An antibody Fv against a retrotransposon gag domain

An exposed isoleucine, with an aspartate as its neighbour, marked a helical site on the retrotransposon gag domain-containing protein of Austropuccinia psidii MF-1. All structures and binding outcomes described here were predicted by a model, and none was measured.

Target sequence: MSYSEKEALKQLPEASNWPKFSGSGEYDHMELIDYIDGLFIDVPSIPDYWITARLNTAFKGHASIWFTERKKFHGRRNWPWWKIQIFQKYSNGTWIYQKTMSFENAKYSVEKDP

Starting Fv: VH: QVQLQESGPGLVAPSQSLSITCTVSGFSLTKKIVNWVRQPPGKGLEWLGMISPRGRAVYNSALKSRLSISKDNSKSQVFLKMNSLHTDDTARYYCARSYASFFDYWGQGTTLTVSS VL: DIVLTQSPASLSASVGETVTITCRASGNIIGGVAWYQQKQGKSPQLLVYYANNLADGVPSRFSGSGSGTQYSLKINSLQPDDFGSYYCQHLDPTRWTFGGGTKLEIK

The two are predicted to dock like this:
Amino acid sequence: MSYSEKEALKQLPEASNWPKFSGSGEYDHMELIDYIDGLFIDVPSIPDYWITARLNTAFKGHASIWFTERKKFHGRRNWPWWKIQIFQKYSNGTWIYQKTMSFENAKYSVEKDP
Amino acid sequence: QVQLQESGPGLVAPSQSLSITCTVSGFSLTKKIVNWVRQPPGKGLEWLGMISPRGRAVYNSALKSRLSISKDNSKSQVFLKMNSLHTDDTARYYCARSYASFFDYWGQGTTLTVSS
Amino acid sequence: DIVLTQSPASLSASVGETVTITCRASGNIIGGVAWYQQKQGKSPQLLVYYANNLADGVPSRFSGSGSGTQYSLKINSLQPDDFGSYYCQHLDPTRWTFGGGTKLEIK
């Protein structure tokens, strides 16, 4: 690893400070995927294991439970594999509905009544 | 309503430098990657490089010595500079947003002609 | 580096036909490919991502498939609006390379 790559690696956010994906909300699974992709771009020669060994810190709540159980069952996997697992788990009817509601909604939905 | 729009000089002489601007809206450059892609007349797409949310530029290795990508987050602008132009650099130049590894939005492109 | 080889380079077909375009990678790619459609004089547009997922608004007559080194885009019941160029793309961040393209022309 070159001197400039070592310096860039030091400038990456510490894993404990990575945004946490909970399974829903504005920071959805596609945002998580995009964020982790960005870490590989910031240090192109970074070993995959450097990121994936710390990947658990990018999850919270029910998503963290899912991640832990998936890792226990499948063992060590690289980021491309995890990207597809995350996509497949969370790209469902609920996510599609929430994406549609978010597009239409600046007002927190009108079902909260008059 | 993510949008990207390229603007550039149109016609440039050989050996001169190119500067093209991509103006984006509907997303923040601090959160998404923007790519540059070119297409010579009648030919395929060639990825030129990208700039990360944190400002790191990565380049196509074949062109790296002539390329510079930078941005101004506050103006929502990404800049492509290319030195030592040849007639072979005649192409339509696009900017495109990456999202989760694929390019979900493209600009309309701007044509650069390098006349000999 | 991964090289993507598309075939055929060009193809003539009639409205209503079904066509298949292939993209072969020089080594295994994880996460598959994206496919883009470029109509004459227009920008490319995303059709398929992660090998087999349709982008929003893409008609179901388009489908992607494949794994490892072999990927395909199938277009059922060609419509006039489907003629143009098609590109596959490798989805590794830092190494976004395109296939050479397939031009689909009306017969």
């Amino acid at each position: 690893m070159s001197y400039s790559e070592k310096e860039a690696l030091k400038q990456l956010p510490e894993a404990s400070n990575w945004p946490k994906f909970s399974g829903s909300g504005e920071y959805d699974h596609m945002e998580l995927i995009d964020y982790i992709d960005g870490l590989f771009i910031d240090v192109p020669s970074i070993p995959d294991y450097w990121i994936t060994a710390r990947l658990n810190t990018a999850f919270k709540g029910h998503a963290s439970i899912w991640f832990t159980e998936r890792k226990k069952f499948h063992g060590r996997r690289n980021w491309p594999w995890w990207k597809i697992q995350i996509f497949q788990k969370y790209s469902n009817g609920t996510w599609i509905y929430q994406k549609t509601m978010s597009f239409e909604n600046a007002k927190y939905s009108v079902e909260k009544d008059p | 309503q993510v949008q990207l729009q390229e603007s550039g000089p149109g016609l440039v002489a050989p050996s001169q430098s190119l500067s093209i601007t991509c103006t984006v809206s509907g997303f923040s450059l601090t959160k998404k990657i923007v790519n540059w892609v070119r297409q010579p007349p009648g030919k395929g797409l060639e990825w030129l490089g990208m700039i990360s949310p944190r400002g790191r530029a990565v380049y196509n290795s074949a062109l790296k010595s002539r390329l510079s990508i930078s941005k101004d987050n506050s103006k929502s602008q990404v800049f492509l500079k290319m030195n030592s132009l040849h007639t072979d650099d005649t192409a339509r130049y696009y900017c495109a947003r990456s999202y989760a590894s694929f390019f979900d939005y493209w600009g309309q492109g701007t044509t650069l002609t390098v006349s000999s | 580096d991964i090289v993507l080889t598309q075939s055929p380079a060009s193809l003539s077909a009639s409205v209503g036909e079904t066509v298949t375009i292939t993209c072969r990678a020089s080594g295994n790619i994880i996460g598959g490919v994206a496919w883009y459609q470029q109509k004459q004089g227009k920008s490319p547009q995303l059709l398929v991502y992660y090998a087999n997922n349709l982008a929003d608004g893409v008609p179901s007559r388009f489908s992607g498939s494949g794994s490892g080194t072999q990927y395909s885009l199938k277009i059922n019941s060609l419509q006039p609006d489907d003629f143009g160029s098609y590109y596959c793309q490798h989805l590794d961040p830092t190494r976004w390379t395109f296939g050479g393209g397939t031009k689909l022309e009306i017969k």

Binder residues are labelled HC (heavy chain) or LC (light chain) and numbered sequentially along each chain; unlabelled residues belong to the target. Initially, HC I33, HC M50, LC P93 and LC W96 gathered around that isoleucine, I41. HC R54 formed a salt bridge with D42, HC K32 paired with E31 and D34, and HC S101 hydrogen-bonded to D37 and K83. Each mutant was made from, and compared with, the best design so far, called the incumbent.

With HC S52->K + HC R56->K, the modelled interface deteriorated sharply. Both lysines replaced hydrogen bonds to D42 with salt bridges, but the binder shifted, parting HC K32 from E31 and D34, and HC I33 from I41. The new charge pairs apparently could not repay those losses.

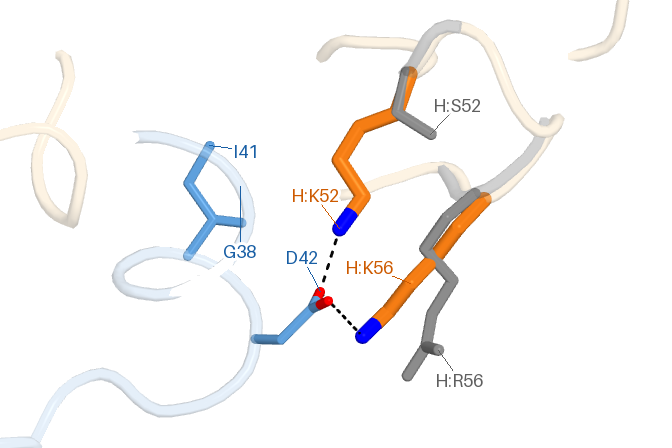
HC S52->K + HC R56->K near I41 and D42, with old side chains overlaid in gray, new ones in orange and target residues in blue. Dashes in these pictures mark polar contacts in a single prediction; the text counts only contacts that most of the models share.

HC Y99->L + LC I30->L improved the modelled interface. HC L99 gave up the tyrosine's contacts with E31 and D34 but stayed against M30, a natural partner for an aliphatic side chain. LC L30 kept P80 and also reached W81 as the binder resettled. Either swap may have bettered the hydrophobic fit, and both were carried forward in the new incumbent.

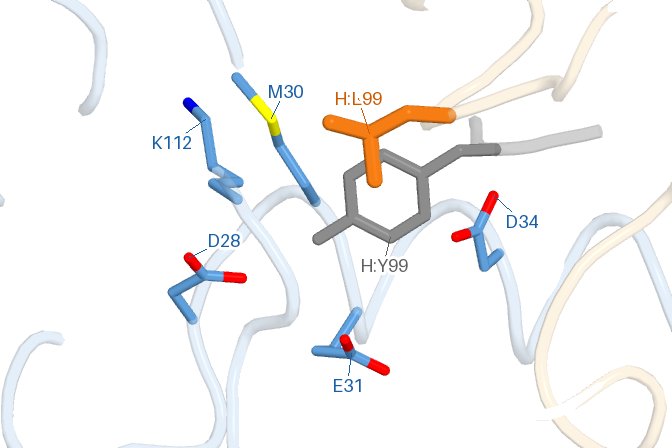
HC Y99->L beside M30, E31 and D34.

A large deterioration followed HC K31->Y + HC S101->H. Neither residue at HC 31 engaged the target steadily. The serine had linked D37 and K83, whereas histidine held only D37, and its bulk may have caused the shift that separated HC K32 from D34.

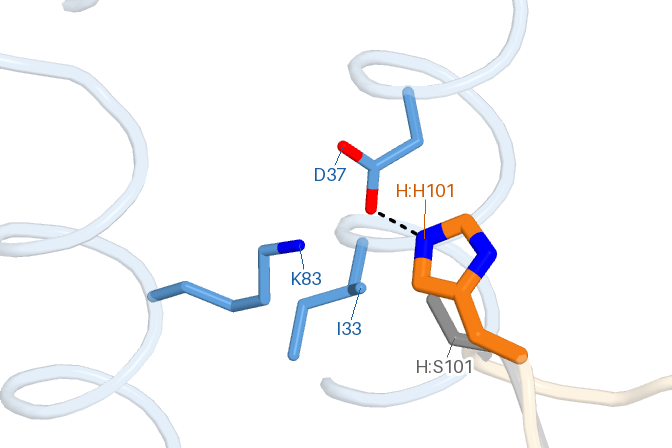
HC S101->H with I33, D37 and K83.

The mutant HC S52->K + LC L30->R also made the modelled interface much worse. Lysine turned a glancing contact with D42 into a salt bridge, but HC R54 and HC K32 lost theirs, suggesting competition for D42. Arginine abandoned the leucine's nonpolar partners, P80 and W81, and merely grazed N78.

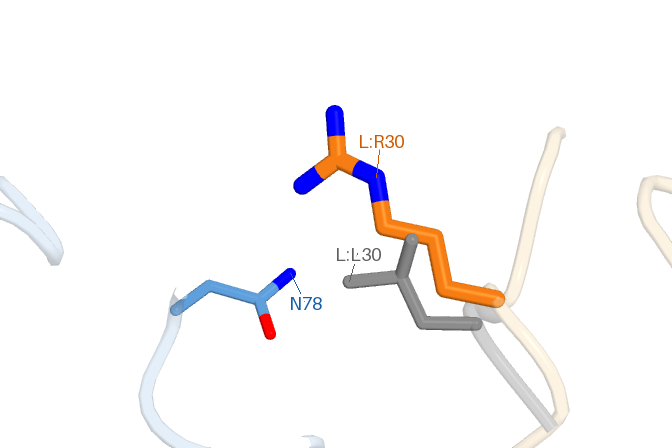
LC L30->R near N78.

Under HC A100->P + HC Y105->P, the modelled interface deteriorated severely. Alanine had nestled against M30, I33 and F87 while its backbone hydrogen-bonded to D34. Proline, which has no amide hydrogen, lost that bond along with the M30 contact. HC 105 had no stable contact before or after, though proline there might have distorted the loop.

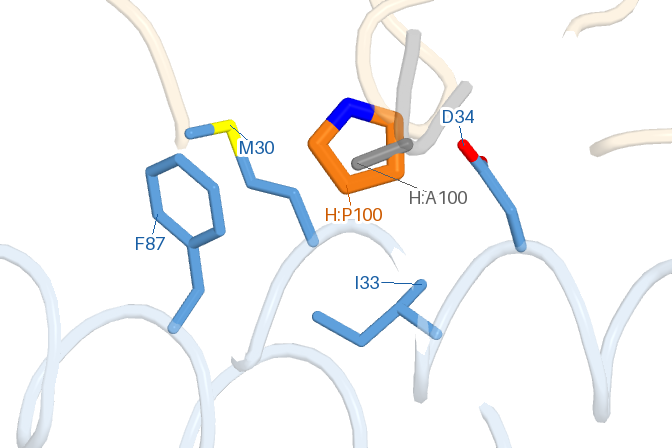
HC A100->P among M30, I33, D34 and F87.

HC G26->N + HC R56->K left the modelled interface essentially unchanged, and the incumbent stood. HC 26 stayed out of steady contact, while lysine retained P44 but lost the arginine's packing and hydrogen bond at I41. That arginine therefore seemed dispensable, casting suspicion on HC S52->K in the first mutant.

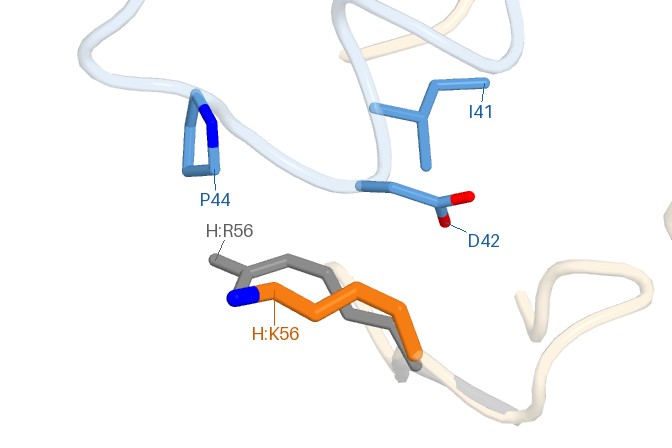
HC R56->K beside I41, D42 and P44.

The modelled interface deteriorated with HC L99->Y + HC A100->G. The restored tyrosine lay against M30 and hydrogen-bonded to D28. Glycine preserved the backbone bond to D34 but, lacking a methyl group, surrendered the packing on M30, I33 and F87, a plausible source of the decline.

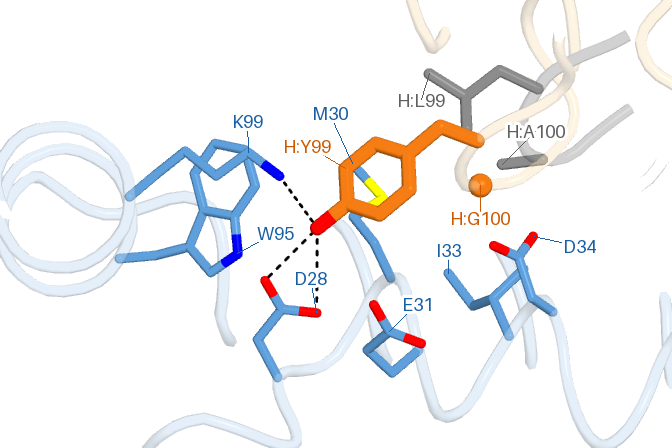
HC L99->Y + HC A100->G with D28, M30, I33 and D34.

HC K32->E + HC R97->S brought a steep deterioration. Reversing the charge at HC 32 removed the salt bridges to E31 and D34, which would be expected to repel glutamate. HC 97 made no lasting contact in either form, so any effect there was probably indirect.

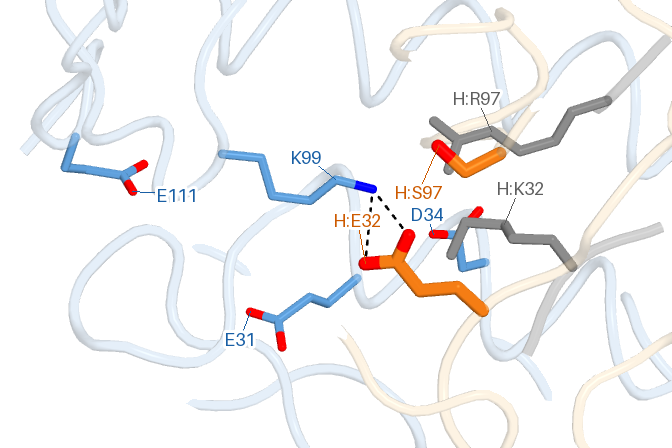
HC K32->E + HC R97->S with E31 and D34.

After HC R56->N + HC A100->N, the modelled interface was far poorer. HC N56 exchanged I41 and P44 for a hydrogen bond to D42. HC N100 bonded to the backbone of M30 but lost F87 and the bond to D34, suggesting that a larger, polar side chain fitted this nonpolar patch badly.

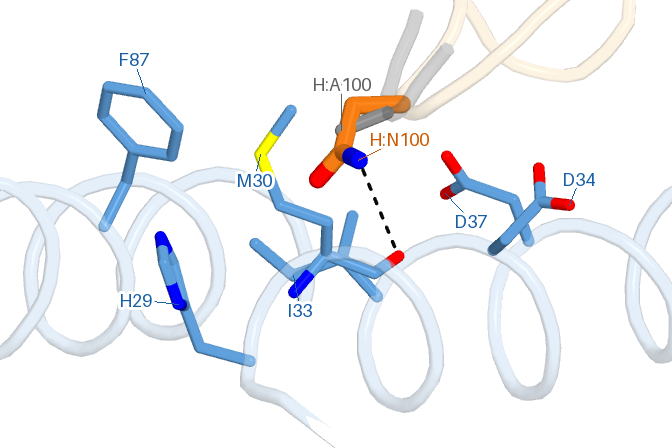
HC A100->N among M30, I33, D34 and F87.

For HC A100->W + HC S101->E, the deterioration was again large. The mutant could not be placed reliably on the target, so its contacts were unknown. Tryptophan may have overfilled the alanine's space, and glutamate may have been repelled by D37.

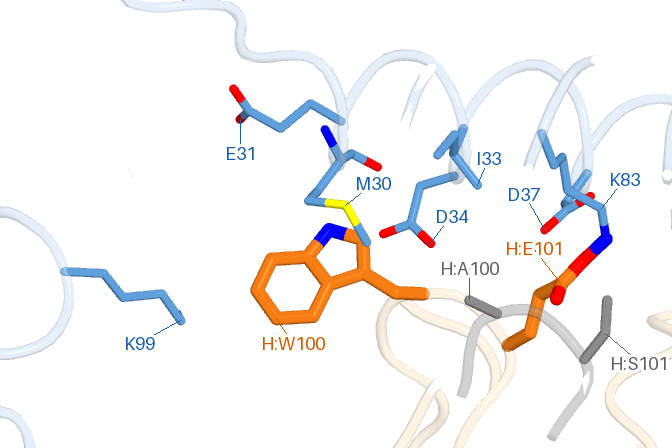
HC A100->W + HC S101->E with M30, D34, D37 and K83.

HC A100->R + HC S101->K likewise degraded the modelled interface greatly, and no trustworthy pose emerged to explain it. Positive charges might have seemed suited to the nearby aspartates, but long side chains probably could not fit where alanine and serine had sat.

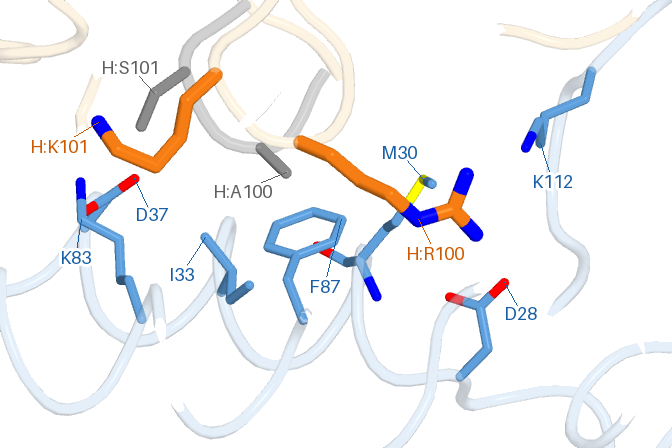
HC A100->R + HC S101->K laid onto the incumbent's pose, near M30, D37, K83 and F87.

The modelled interface deteriorated markedly with HC S101->R + LC Y50->F. Arginine rested against D37 and I41 without the serine's hydrogen bonds to D37 and K83, and HC K32 lost D34. Phenylalanine kept I84 and F87 and added M30 and K83, which made the HC swap the likelier cause.

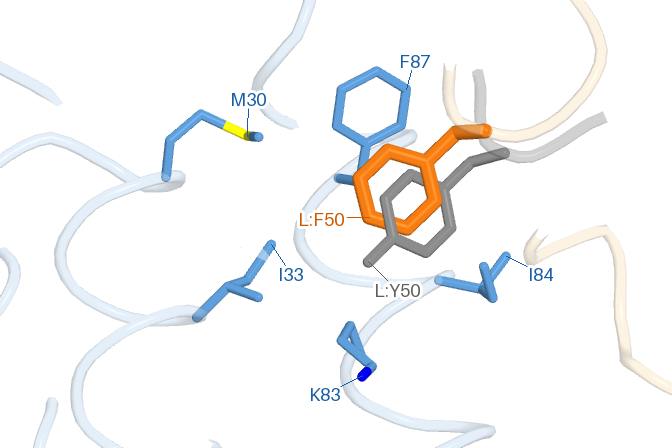
LC Y50->F beside M30, K83, I84 and F87.

Combining HC R56->M + HC A100->H produced a heavy deterioration. Methionine left I41 and P44 for D42. Histidine added hydrogen bonds to M30 and D34 but lost I33 and F87, while HC L99 and LC Y49 came away from M30. Extra polar bonds seemed a poor substitute for that packing.

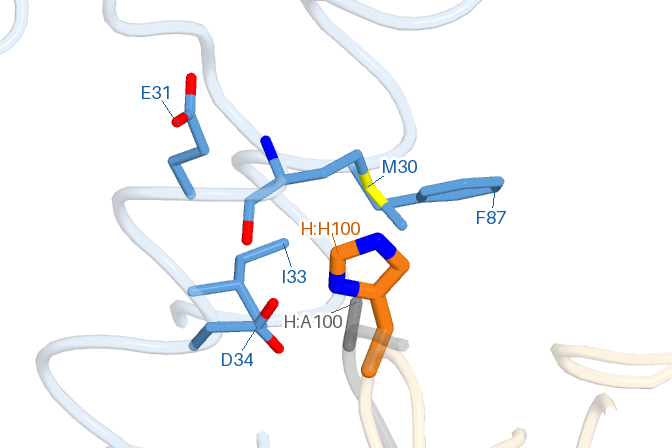
HC A100->H with M30, I33, D34 and F87.

With HC R56->G + LC W96->R, the modelled interface improved. The tryptophan had no steady contact in the incumbent, whereas LC R96 formed a salt bridge with D37, despite lying near the positive K83. Glycine shed the old contacts with I41 and P44 and bonded to D42 through its backbone. In the shifted pose, HC S52 engaged I41 and D42, although HC K32 lost E31. The new charge pair, the trimmed loop or both may have helped, and this mutant became the incumbent.

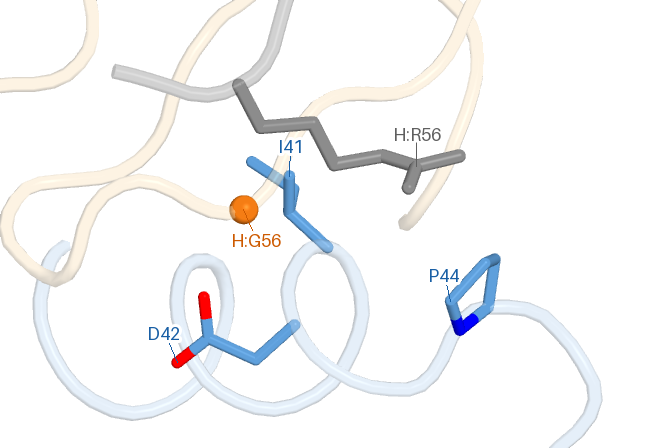
HC R56->G beside I41, D42 and P44.

HC A100->H + LC D56->W caused the modelled interface to deteriorate sharply. Histidine kept M30, I33 and F87 but lost the backbone bond to D34, perhaps because its ring displaced the loop. Tryptophan settled against T100, where aspartate had only brushed W95 and K99, and its share in the outcome was unclear.

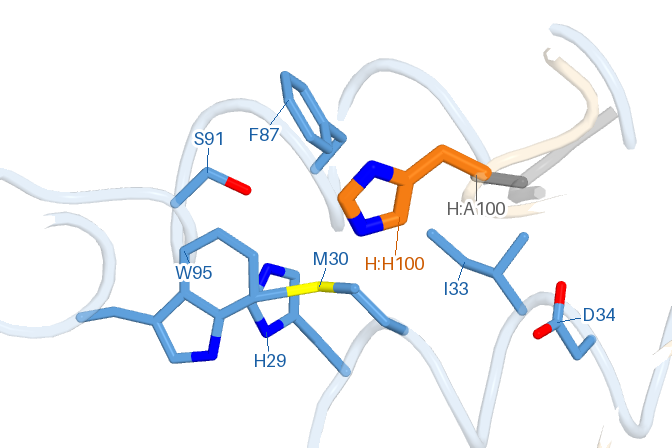
HC A100->H among M30, I33, D34 and F87.

The best design overall carried HC R56->G + HC Y99->L + LC I30->L + LC W96->R, and its confidently modelled interface improved on the starting one.

Final Fv: VH: QVQLQESGPGLVAPSQSLSITCTVSGFSLTKKIVNWVRQPPGKGLEWLGMISPRGGAVYNSALKSRLSISKDNSKSQVFLKMNSLHTDDTARYYCARSLASFFDYWGQGTTLTVSS VL: DIVLTQSPASLSASVGETVTITCRASGNILGGVAWYQQKQGKSPQLLVYYANNLADGVPSRFSGSGSGTQYSLKINSLQPDDFGSYYCQHLDPTRRTFGGGTKLEIK

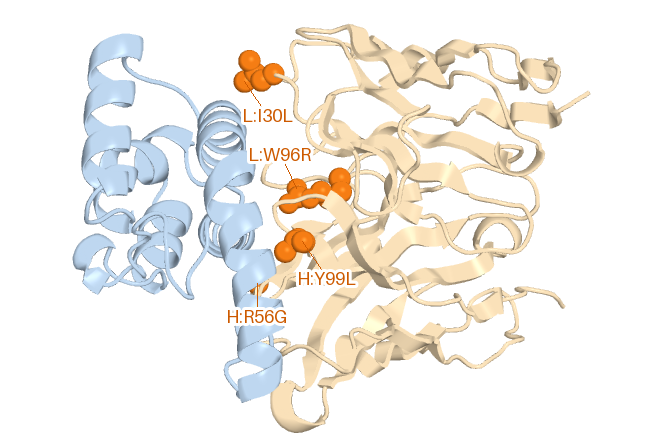
The whole final complex, with the target in pale blue, the binder in pale orange and side chains differing from the start as orange spheres.

Taken together, the predictions favoured small residues at the centre of the interface: alanine at HC 100, touching M30, I33 and F87 with its backbone bonded to D34, and serine at HC 101, linking D37 and K83. Around them, they favoured well-placed positive partners for the aspartates, namely HC K32 for D34, LC R96 for D37 and HC R54 for D42, with compact serine and glycine at HC 52 and HC 56. Hydrophobic packing completed the preferred surface, with HC I33, HC M50 and HC V58 on I41, HC L99 on M30, LC L30 on P80 and W81, and LC Y49 and LC Y50 on F87. Although paired swaps left individual effects uncertain, the predictions disfavoured bulk at HC 100 or HC 101, glycine or proline at HC 100, lysine at HC 52, arginine at LC 30 and an acid at HC 32.